The target is an oxidoreductase from Alphaproteobacteria.

Target sequence: MKATTVLMAGLLASAFATSALAQSATGGTGGSAAVGGTSASTLGVGATSQGSSALGVGGSAAGGAHQNVNSNVSNGGASGNLNGHAKAQANEGGTFSKSMTHTKVHKGEVSSRTKTMAHEPGGPPIKSTTGVSTGQ

Starting binder sequence: GRIERGRYGDYPYIIEIDDLSDDQLRAFTTIEVNGRRMPDDFVIAKKDFEILIPLYIRQRIRDHLRALQQ

Computed backbone of the complex, before any changes:
């Protein structure tokens, strides 16, 4: 029956943001998707403290016949600005799990967004988007 | 690269660190959760490593645990 299959096809997302004093902030988002033996997850974390900025992004993919994980952090030009992107995907035929996270540090604020997707042939994909910003 | 080891609660982890460029590191991380080794491949600026690694690992473990409850 399909109740067990529905529970095995799942999306999970997380978001956090903490600001302490105007000089520091920490935040990020992450997510995971799993369906049909495939799984994929990503996470981005950014932090600022007294003019310093930090950002890290990453992911993991497992199962299926094909897996791909890409992560990149780039300087956004101005001092203390950072951009990060991570993508993870696992495929088995038409079945796939996917997660993508974009996180940035800009003007002393951390913002992050994660999109997840799980799909099996014969129906629409299940999707989720989660975002956070420490600047509110 | 170099290898750093740590633990968050009951969850040990190993981080293999390689240079990607003049200002970036690749951190290939393996976290053990309930007997399963969970690899993670992330990129971080060299100047940011000490600040971000604990935050990243903690949140990654929490995300893995939530996924296992599903």
């Amino acid at each position: 029956m399909k109740a067990t299959t529905v529970l095995m096809a799942g999306l999970l997302a997380s978001a956090f943001a903490t600001s302490a004093l105007a000089q520091s902030a920490t935040g990020g988002t992450g997510g995971s998707a799993a369906v049909g033996g495939t799984s994929a997850s990503t996470l981005g974390v950014g932090a600022t403290s007294q003019g310093s900025s930090a950002l890290g992004v990453g992911g993991s993919a497992a199962g299926g016949a094909h897996q791909n994980v890409n992560s990149n952090v780039s300087n956004g030009g101005a001092s203390g600005n950072l951009n990060g992107h991570a993508k993870a995907q696992a495929n088995e035929g038409g079945t796939f799990s996917k997660s993508m996270t974009h996180t940035k540090v800009h003007k002393g604020e951390v913002s992050s967004r994660t999109k997840t997707m799980a799909h099996e042939p014969g129906g629409p994909p299940i999707k989720s988007t989660t975002g956070v910003s420490t600047g509110q | 690269g170099r290898i750093e080891r740590g633990r968050y609660g009951d969850y040990p982890y190993i981080i293999e660190i390689d240079d990607l460029s003049d200002d970036q590191l690749r951190a290939f991380t393996t976290i053990e959760v309930n007997g399963r080794r969970m690899p993670d491949d992330f990129v971080i600026a060299k100047k940011d490593f000490e600040i971000l690694i604990p935050l990243y690992i903690r949140q990654r473990i929490r995300d893995h645990l939530r996924a296992l409850q599903q």

Every structure and binding outcome here comes from computation rather than measurement.

What happens when binder alanine 45 is changed to leucine?

Prediction: Predicted affinity rises. On the binder's fourth strand, Ala45 only grazes the target's Leu55, whereas leucine reaches its Val73 and Leu82. Covering these nonpolar side chains probably supplies the gain. Binder Phe42 and Asp48 also add contacts, while Tyr56 loses some. This variant becomes the current lead.

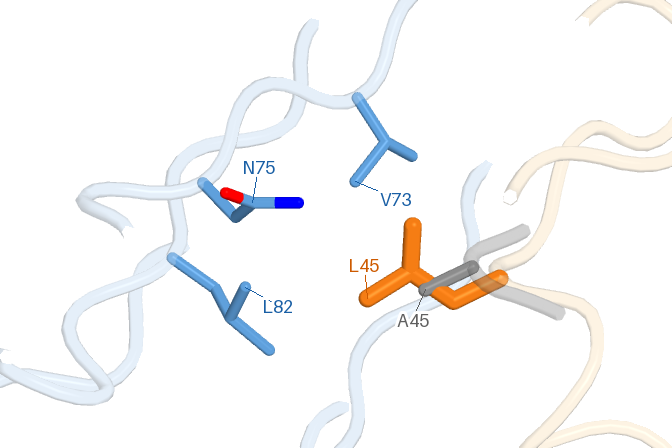
Alanine 45 to leucine beside target Val73, Asn75 and Leu82, with the old side chain gray, the new one orange and target residues blue. Throughout, dashed lines are the polar contacts of just the one model drawn; the text follows the consensus of the predictions, so the two can differ.

What comes of combining valine 43 to lysine, arginine 60 to histidine and glutamine 70 to valine?

Prediction: The combination is predicted to be neutral, so the lead stays. Strand residue 43 keeps its backbone pairing with target Val57 and, as lysine, hydrogen-bonds to the backbone of target Ser71. The binder shifts, and helix residue 60 trades the target's Ser41 and Leu43 for its Gly59 and Ser60. Loop residue 70 lets go of target Leu12. Gains and losses may cancel, but the swaps cannot be judged separately.

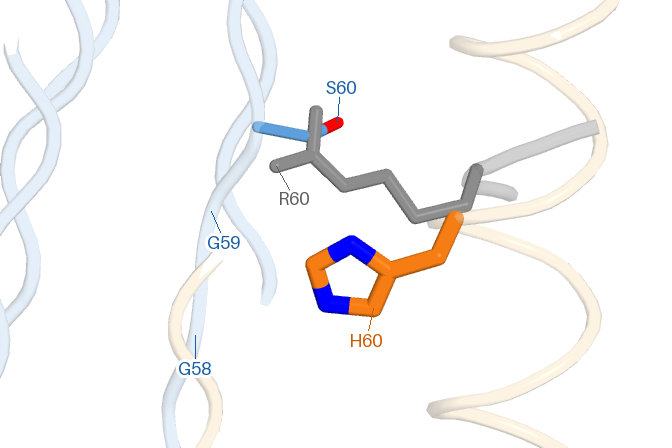
Arginine 60 to histidine near target Gly58, Gly59 and Ser60, with the old binder overlaid on the new pose.

How does leucine 45 to lysine fare?

Prediction: Predicted affinity falls. Lysine still lies against target Leu82 but loses Val73. Its charged tip is probably a poor match for this nonpolar patch, so Leu45 stays.

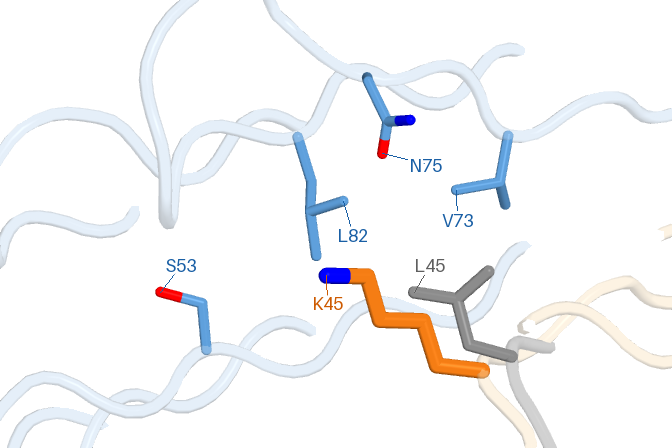
Leucine 45 to lysine with target Ser53, Val73, Asn75 and Leu82.

What is the effect of glutamine 24 to tyrosine?

Prediction: This swap is expected to reduce affinity greatly. From the binder's third strand, Gln24 hydrogen-bonds to the backbone of target Val73. The variant has no reliable modelled placement, perhaps because a rigid ring cannot reproduce the flexible amide's bond.

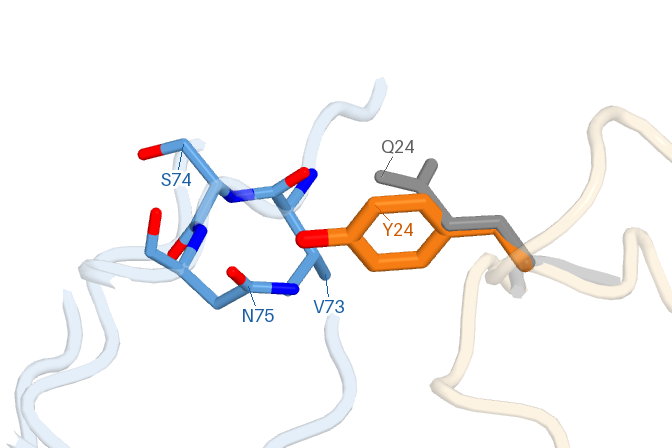
Glutamine 24 to tyrosine, overlaid on the earlier pose, near target Val73, Ser74 and Asn75.

What does arginine 66 to histidine do?

Prediction: It is expected to hurt. Arg66, on the binder's helix, donates a hydrogen bond to the backbone of target Ala13. Histidine rests against target Leu12 instead and may be too short to make that bond. Contacts also reshuffle around binder Asp41, Phe42 and Tyr56.

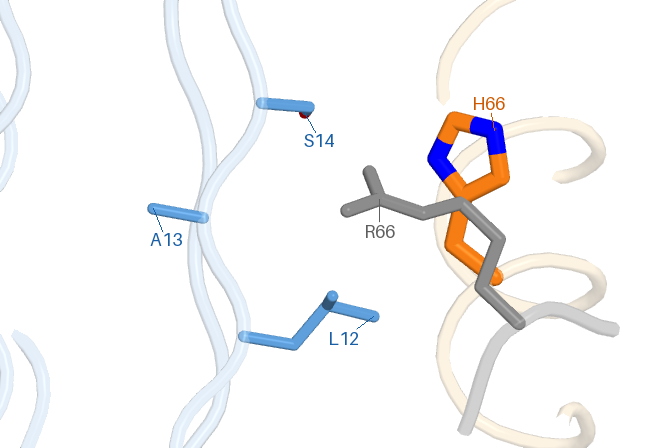
Arginine 66 to histidine beside target Leu12, Ala13 and Ser14.

How does the design respond to aspartate 40 to glutamine?

Prediction: Predicted affinity is much lower. Asp40, on the fourth strand, hydrogen-bonds to the backbone of target Gly59. With glutamine, the complex cannot be modelled with confidence. The short acidic side chain may suit this close approach better than a longer, neutral one.

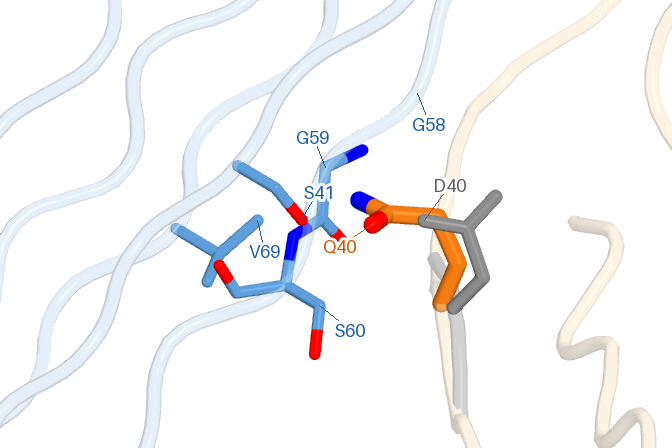
Aspartate 40 to glutamine, overlaid on the earlier pose, near target Gly58, Gly59 and Ser60.

What follows from valine 43 to glutamine?

Prediction: The swap is predicted to be deleterious. Val43 pairs its backbone with target Val57 and nestles against the target's Ser71 and Val73. Glutamine keeps the pairing and adds a hydrogen bond to the Ser71 backbone, but loses Val73. The lysine of step 2 retained that contact, so nonpolar cover of Val73 may matter more than the extra bond.

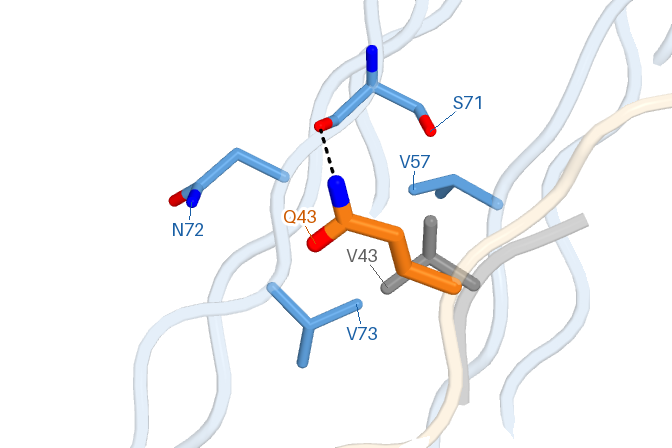
Valine 43 to glutamine with target Val57, Ser71, Asn72 and Val73.

What happens with arginine 60 to glycine?

Prediction: Predicted affinity falls sharply, and the binder's placement becomes uncertain. Arg60 hydrogen-bonds to target Ser41 and lies along target Leu43. Glycine has no side chain for either job and may also loosen the helix.

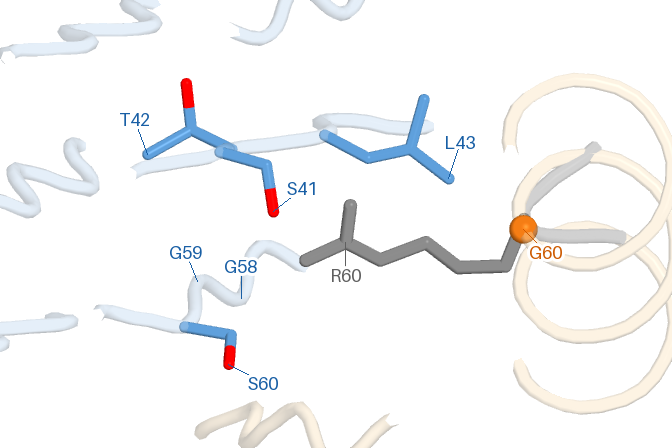
Arginine 60 to glycine, overlaid on the earlier pose, near target Ser41, Thr42 and Leu43.

And with arginine 60 to asparagine?

Prediction: This is expected to hurt badly, again leaving no dependable complex. Asparagine can form hydrogen bonds, but probably lacks the length to span the target's Leu43 and reach its Ser41.

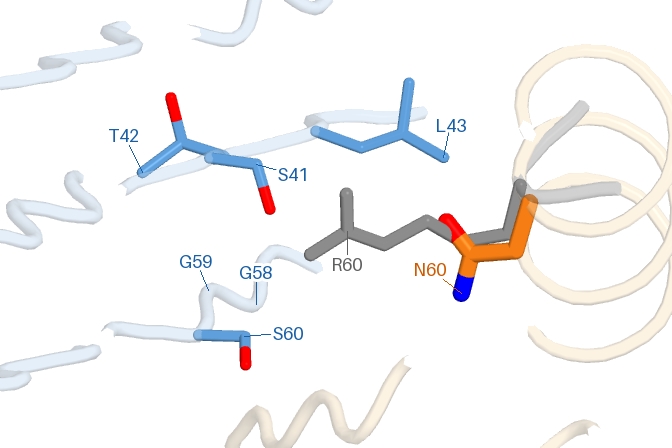
Arginine 60 to asparagine, overlaid on the earlier pose, near target Ser41, Thr42 and Leu43.

What do lysine 47 to alanine, arginine 60 to valine and arginine 66 to tyrosine do together?

Prediction: Predicted affinity is far lower, with no trustworthy binding arrangement. The original helix residues hydrogen-bond to the target's Ser53, Ser41 and Ala13, respectively. Removing these long, positively charged donors plausibly weakens attachment all along the helix, though no single swap can be blamed.

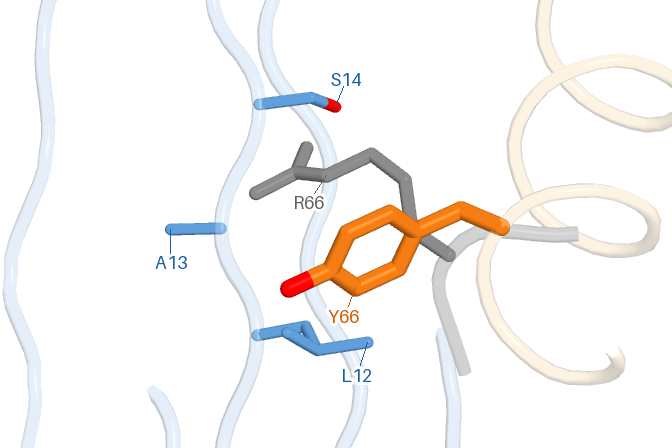
Arginine 66 to tyrosine, overlaid on the earlier pose, near target Leu12, Ala13 and Ser14.

Where does lysine 47 to histidine take the design?

Prediction: It is expected to reduce affinity. Lys47 hydrogen-bonds to the backbone of target Ser53, which histidine merely brushes. As in step 5, a shorter ring seems unable to stand in for a long, flexible donor.

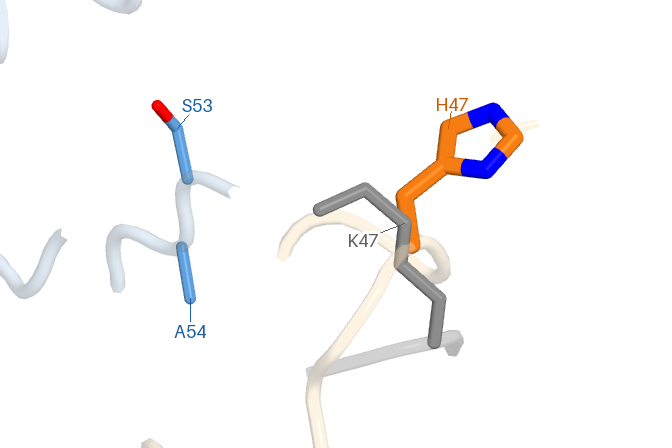
Lysine 47 to histidine beside target Ser53 and Ala54.

What is the result of isoleucine 44 to lysine?

Prediction: The swap is predicted to be strongly deleterious. Ile44, on the fourth strand, sits against target Gly56, and the lysine variant finds no convincing placement. Glycine leaves the target's backbone exposed, and a branched, nonpolar side chain probably covers it better than a charged one while also favoring the binder's strand shape.

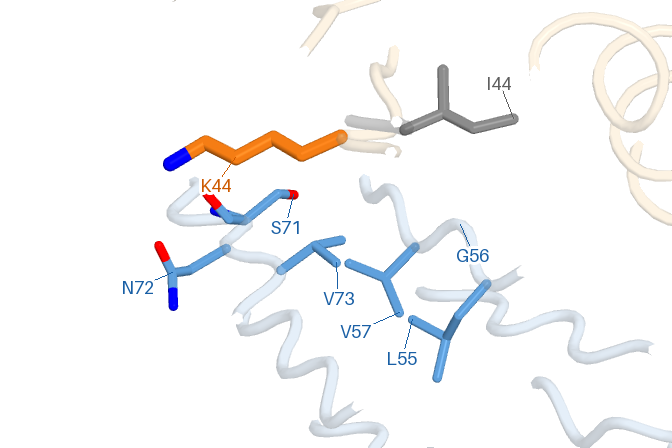
Isoleucine 44 to lysine, overlaid on the earlier pose, near target Leu55, Gly56 and Val57.

How does phenylalanine 42 to methionine compare?

Prediction: This swap is expected to enhance affinity greatly. Both side chains lie against the target's Gly56 and Val57, so the residue's own contacts do not explain the gain. Nearby, binder Asp40 now touches target Gly58, and binder Tyr56 regains its contact with target Val57 and its hydrogen bond to the Gly58 backbone. Flexible methionine may let these neighbors settle better than a rigid ring does. The current lead now carries Met42 and Leu45.

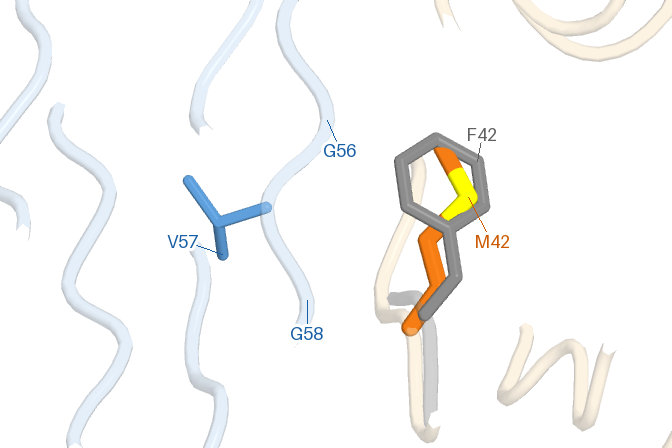
Phenylalanine 42 to methionine with target Gly56, Val57 and Gly58.

What comes of glutamine 24 to glutamate, aspartate 41 to glutamine and leucine 52 to alanine?

Prediction: Predicted affinity falls steeply, and the modelled complex is unreliable. In the lead, Gln24 bonds to the backbone of target Val73, the Asp41 backbone bonds to the target's Gly59 and Ser71, and helix residue Leu52 covers its Val45, Ala54 and Leu55. Glutamate cannot normally donate a hydrogen bond as glutamine does, which is one possible cause, but this step isolates none of the swaps.

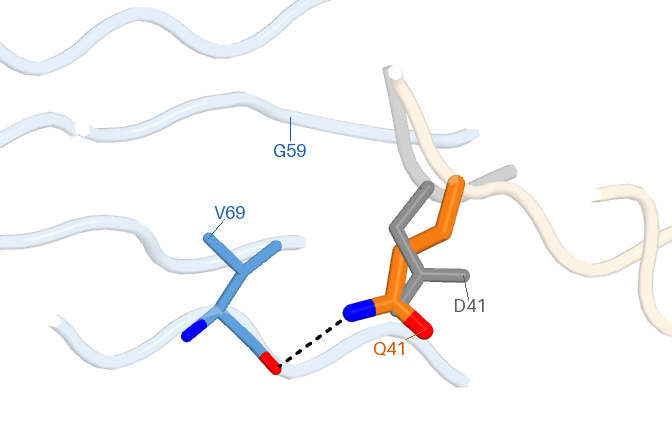
Aspartate 41 to glutamine near target Gly59 and Val69.

What does tyrosine 56 to glutamine do?

Prediction: Predicted affinity is much lower. From the helix, Tyr56 spreads over the target's Leu43, Val45, Gly56 and Val57 and hydrogen-bonds to its Gly58 backbone. The glutamine variant cannot be placed with any certainty, probably because it offers a polar tip without the broad ring that covers this nonpolar surface.

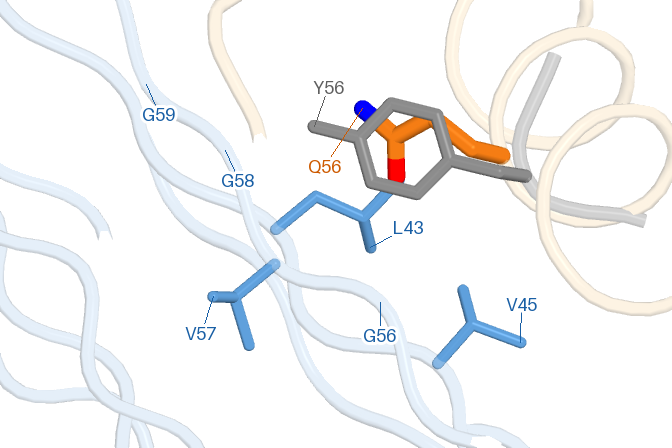
Tyrosine 56 to glutamine, overlaid on the earlier pose, near target Leu43, Val45, Val57 and Gly58.

What about methionine 38 to valine?

Prediction: It is expected to hurt. Neither side chain at this fourth-strand position makes a lasting contact with the target, so the contacts leave the loss unexplained.

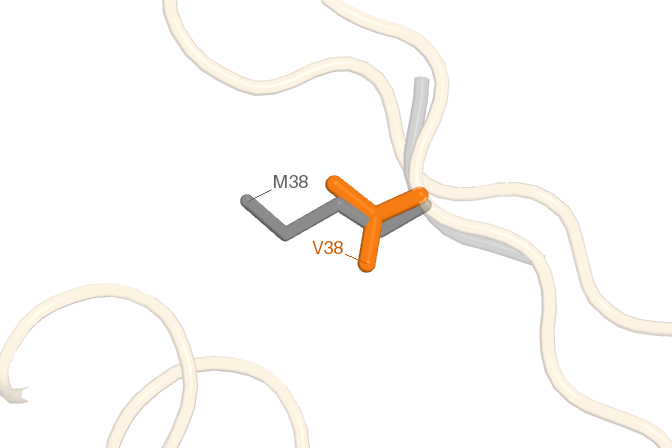
Methionine 38 to valine, with no target residue near enough to draw.

How does arginine 60 to histidine fare by itself?

Prediction: Predicted affinity falls a long way, and no credible pose emerges. Histidine presumably cannot preserve arginine's hold on the target's Ser41 and Leu43. The same swap belonged to a neutral combination in step 2, but there it came with other swaps, an earlier lead and a shifted pose, so its effect appears to depend on context.

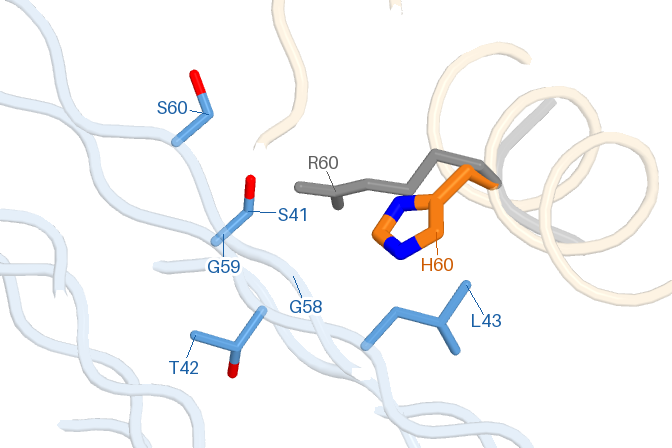
Arginine 60 to histidine, overlaid on the earlier pose, near target Ser41, Thr42 and Leu43.

What happens when methionine 38 to valine joins proline 39 to arginine and leucine 52 to alanine?

Prediction: The combination is expected to help and becomes the current lead. Val38 just skims target Ser60, and Arg39 keeps the backbone hydrogen bond that proline made to that serine. Ala52 retains the target's Leu55 but gives up its Val45 and Ala54. Meanwhile, binder Ile51 meets target Ala54, and binder Met42 and Tyr56 close against target Gly58 as Asp40 leaves it.

A smaller residue 52 might let the helix settle closer, and removing proline might relax the strand. Neither can take the credit: Ala52 also appears in the unfavorable step 14, and Val38 alone is predicted to be deleterious.

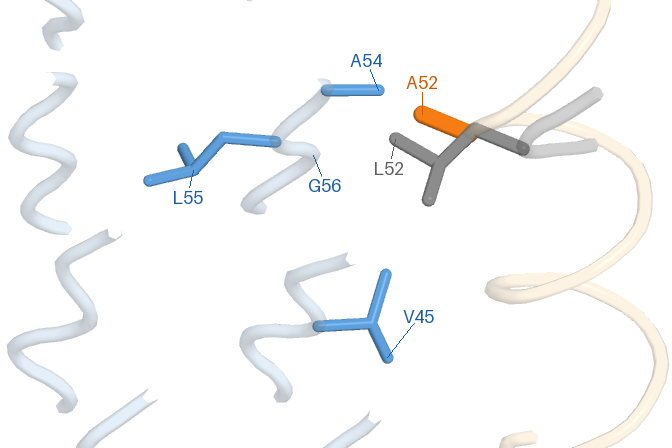
Leucine 52 to alanine with target Val45, Ala54, Leu55 and Gly56.

What is the effect of glutamine 24 to phenylalanine, aspartate 41 to serine and glutamine 59 to phenylalanine?

Prediction: Together they are expected to reduce affinity severely, leaving the binder's position in doubt. In the lead, Gln24 touches and hydrogen-bonds to target Val73, Asp41 adds a contact with target Val69 to its backbone bonds, and helix residue Gln59 rests on the target's Phe16 and Leu43. Phenylalanine cannot make Gln24's bond, and the new rings may crowd the interface, but the individual effects are unknown.

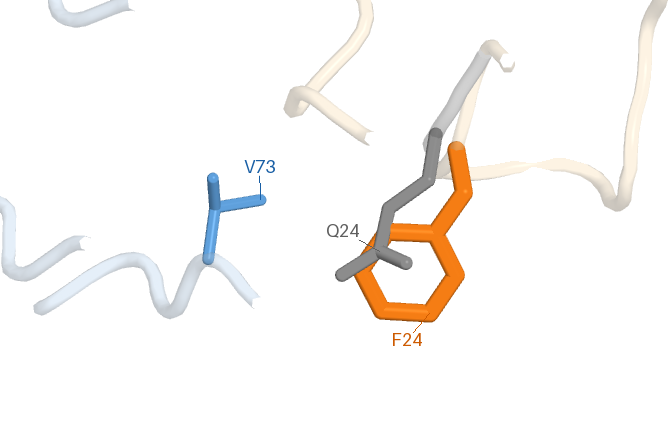
Glutamine 24 to phenylalanine, overlaid on the earlier pose, beside target Val73.

The best design overall comes from step 18. It carries Val38, Arg39, Met42, Leu45 and Ala52, has a confidently modelled interface, and has a far higher predicted affinity than the starting binder.

Final binder sequence: GRIERGRYGDYPYIIEIDDLSDDQLRAFTTIEVNGRRVRDDMVILKKDFEIAIPLYIRQRIRDHLRALQQ

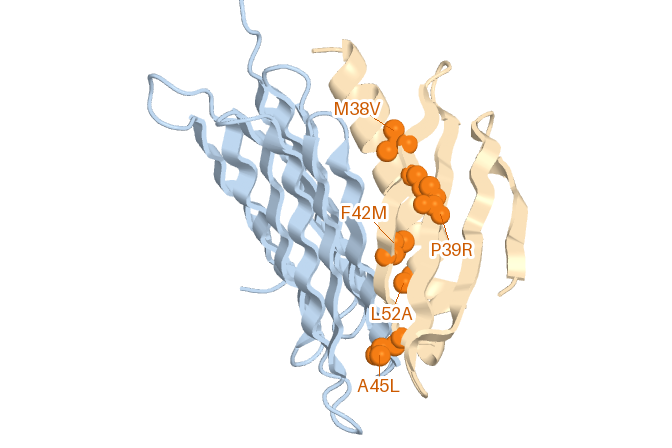
The final complex, with the target pale blue, the binder pale orange and side chains that differ from the start shown as orange spheres.

The predictions favor a binder that lays a strand along the target's glycine-rich strand, with binder Asp41 and Val43 pairing backbone to backbone with target Gly59 and Val57. Along that binder strand, they favor short, acidic Asp40 and a nonpolar run: flexible Met42 over the target's Gly56 to Gly58, branched Val43 and Ile44, and Leu45 reaching target Val73. Gln24 supplies an amide for the backbone of that same valine.

On the binder's helix, the predictions favor aromatic Tyr56 over the target's Leu43, Val45 and Val57, and long hydrogen-bond donors at 47, 60 and 66. Arg60, directed at the target's Ser41 and Leu43, is especially sensitive. Val38, Arg39 and Ala52 are supported only as a set.

The swaps to avoid, on these predictions, are those that put lysine at 44 or 45, put glutamine at 40, 43 or 56, shorten the helix's long donors, or replace Gln24 with an aromatic ring.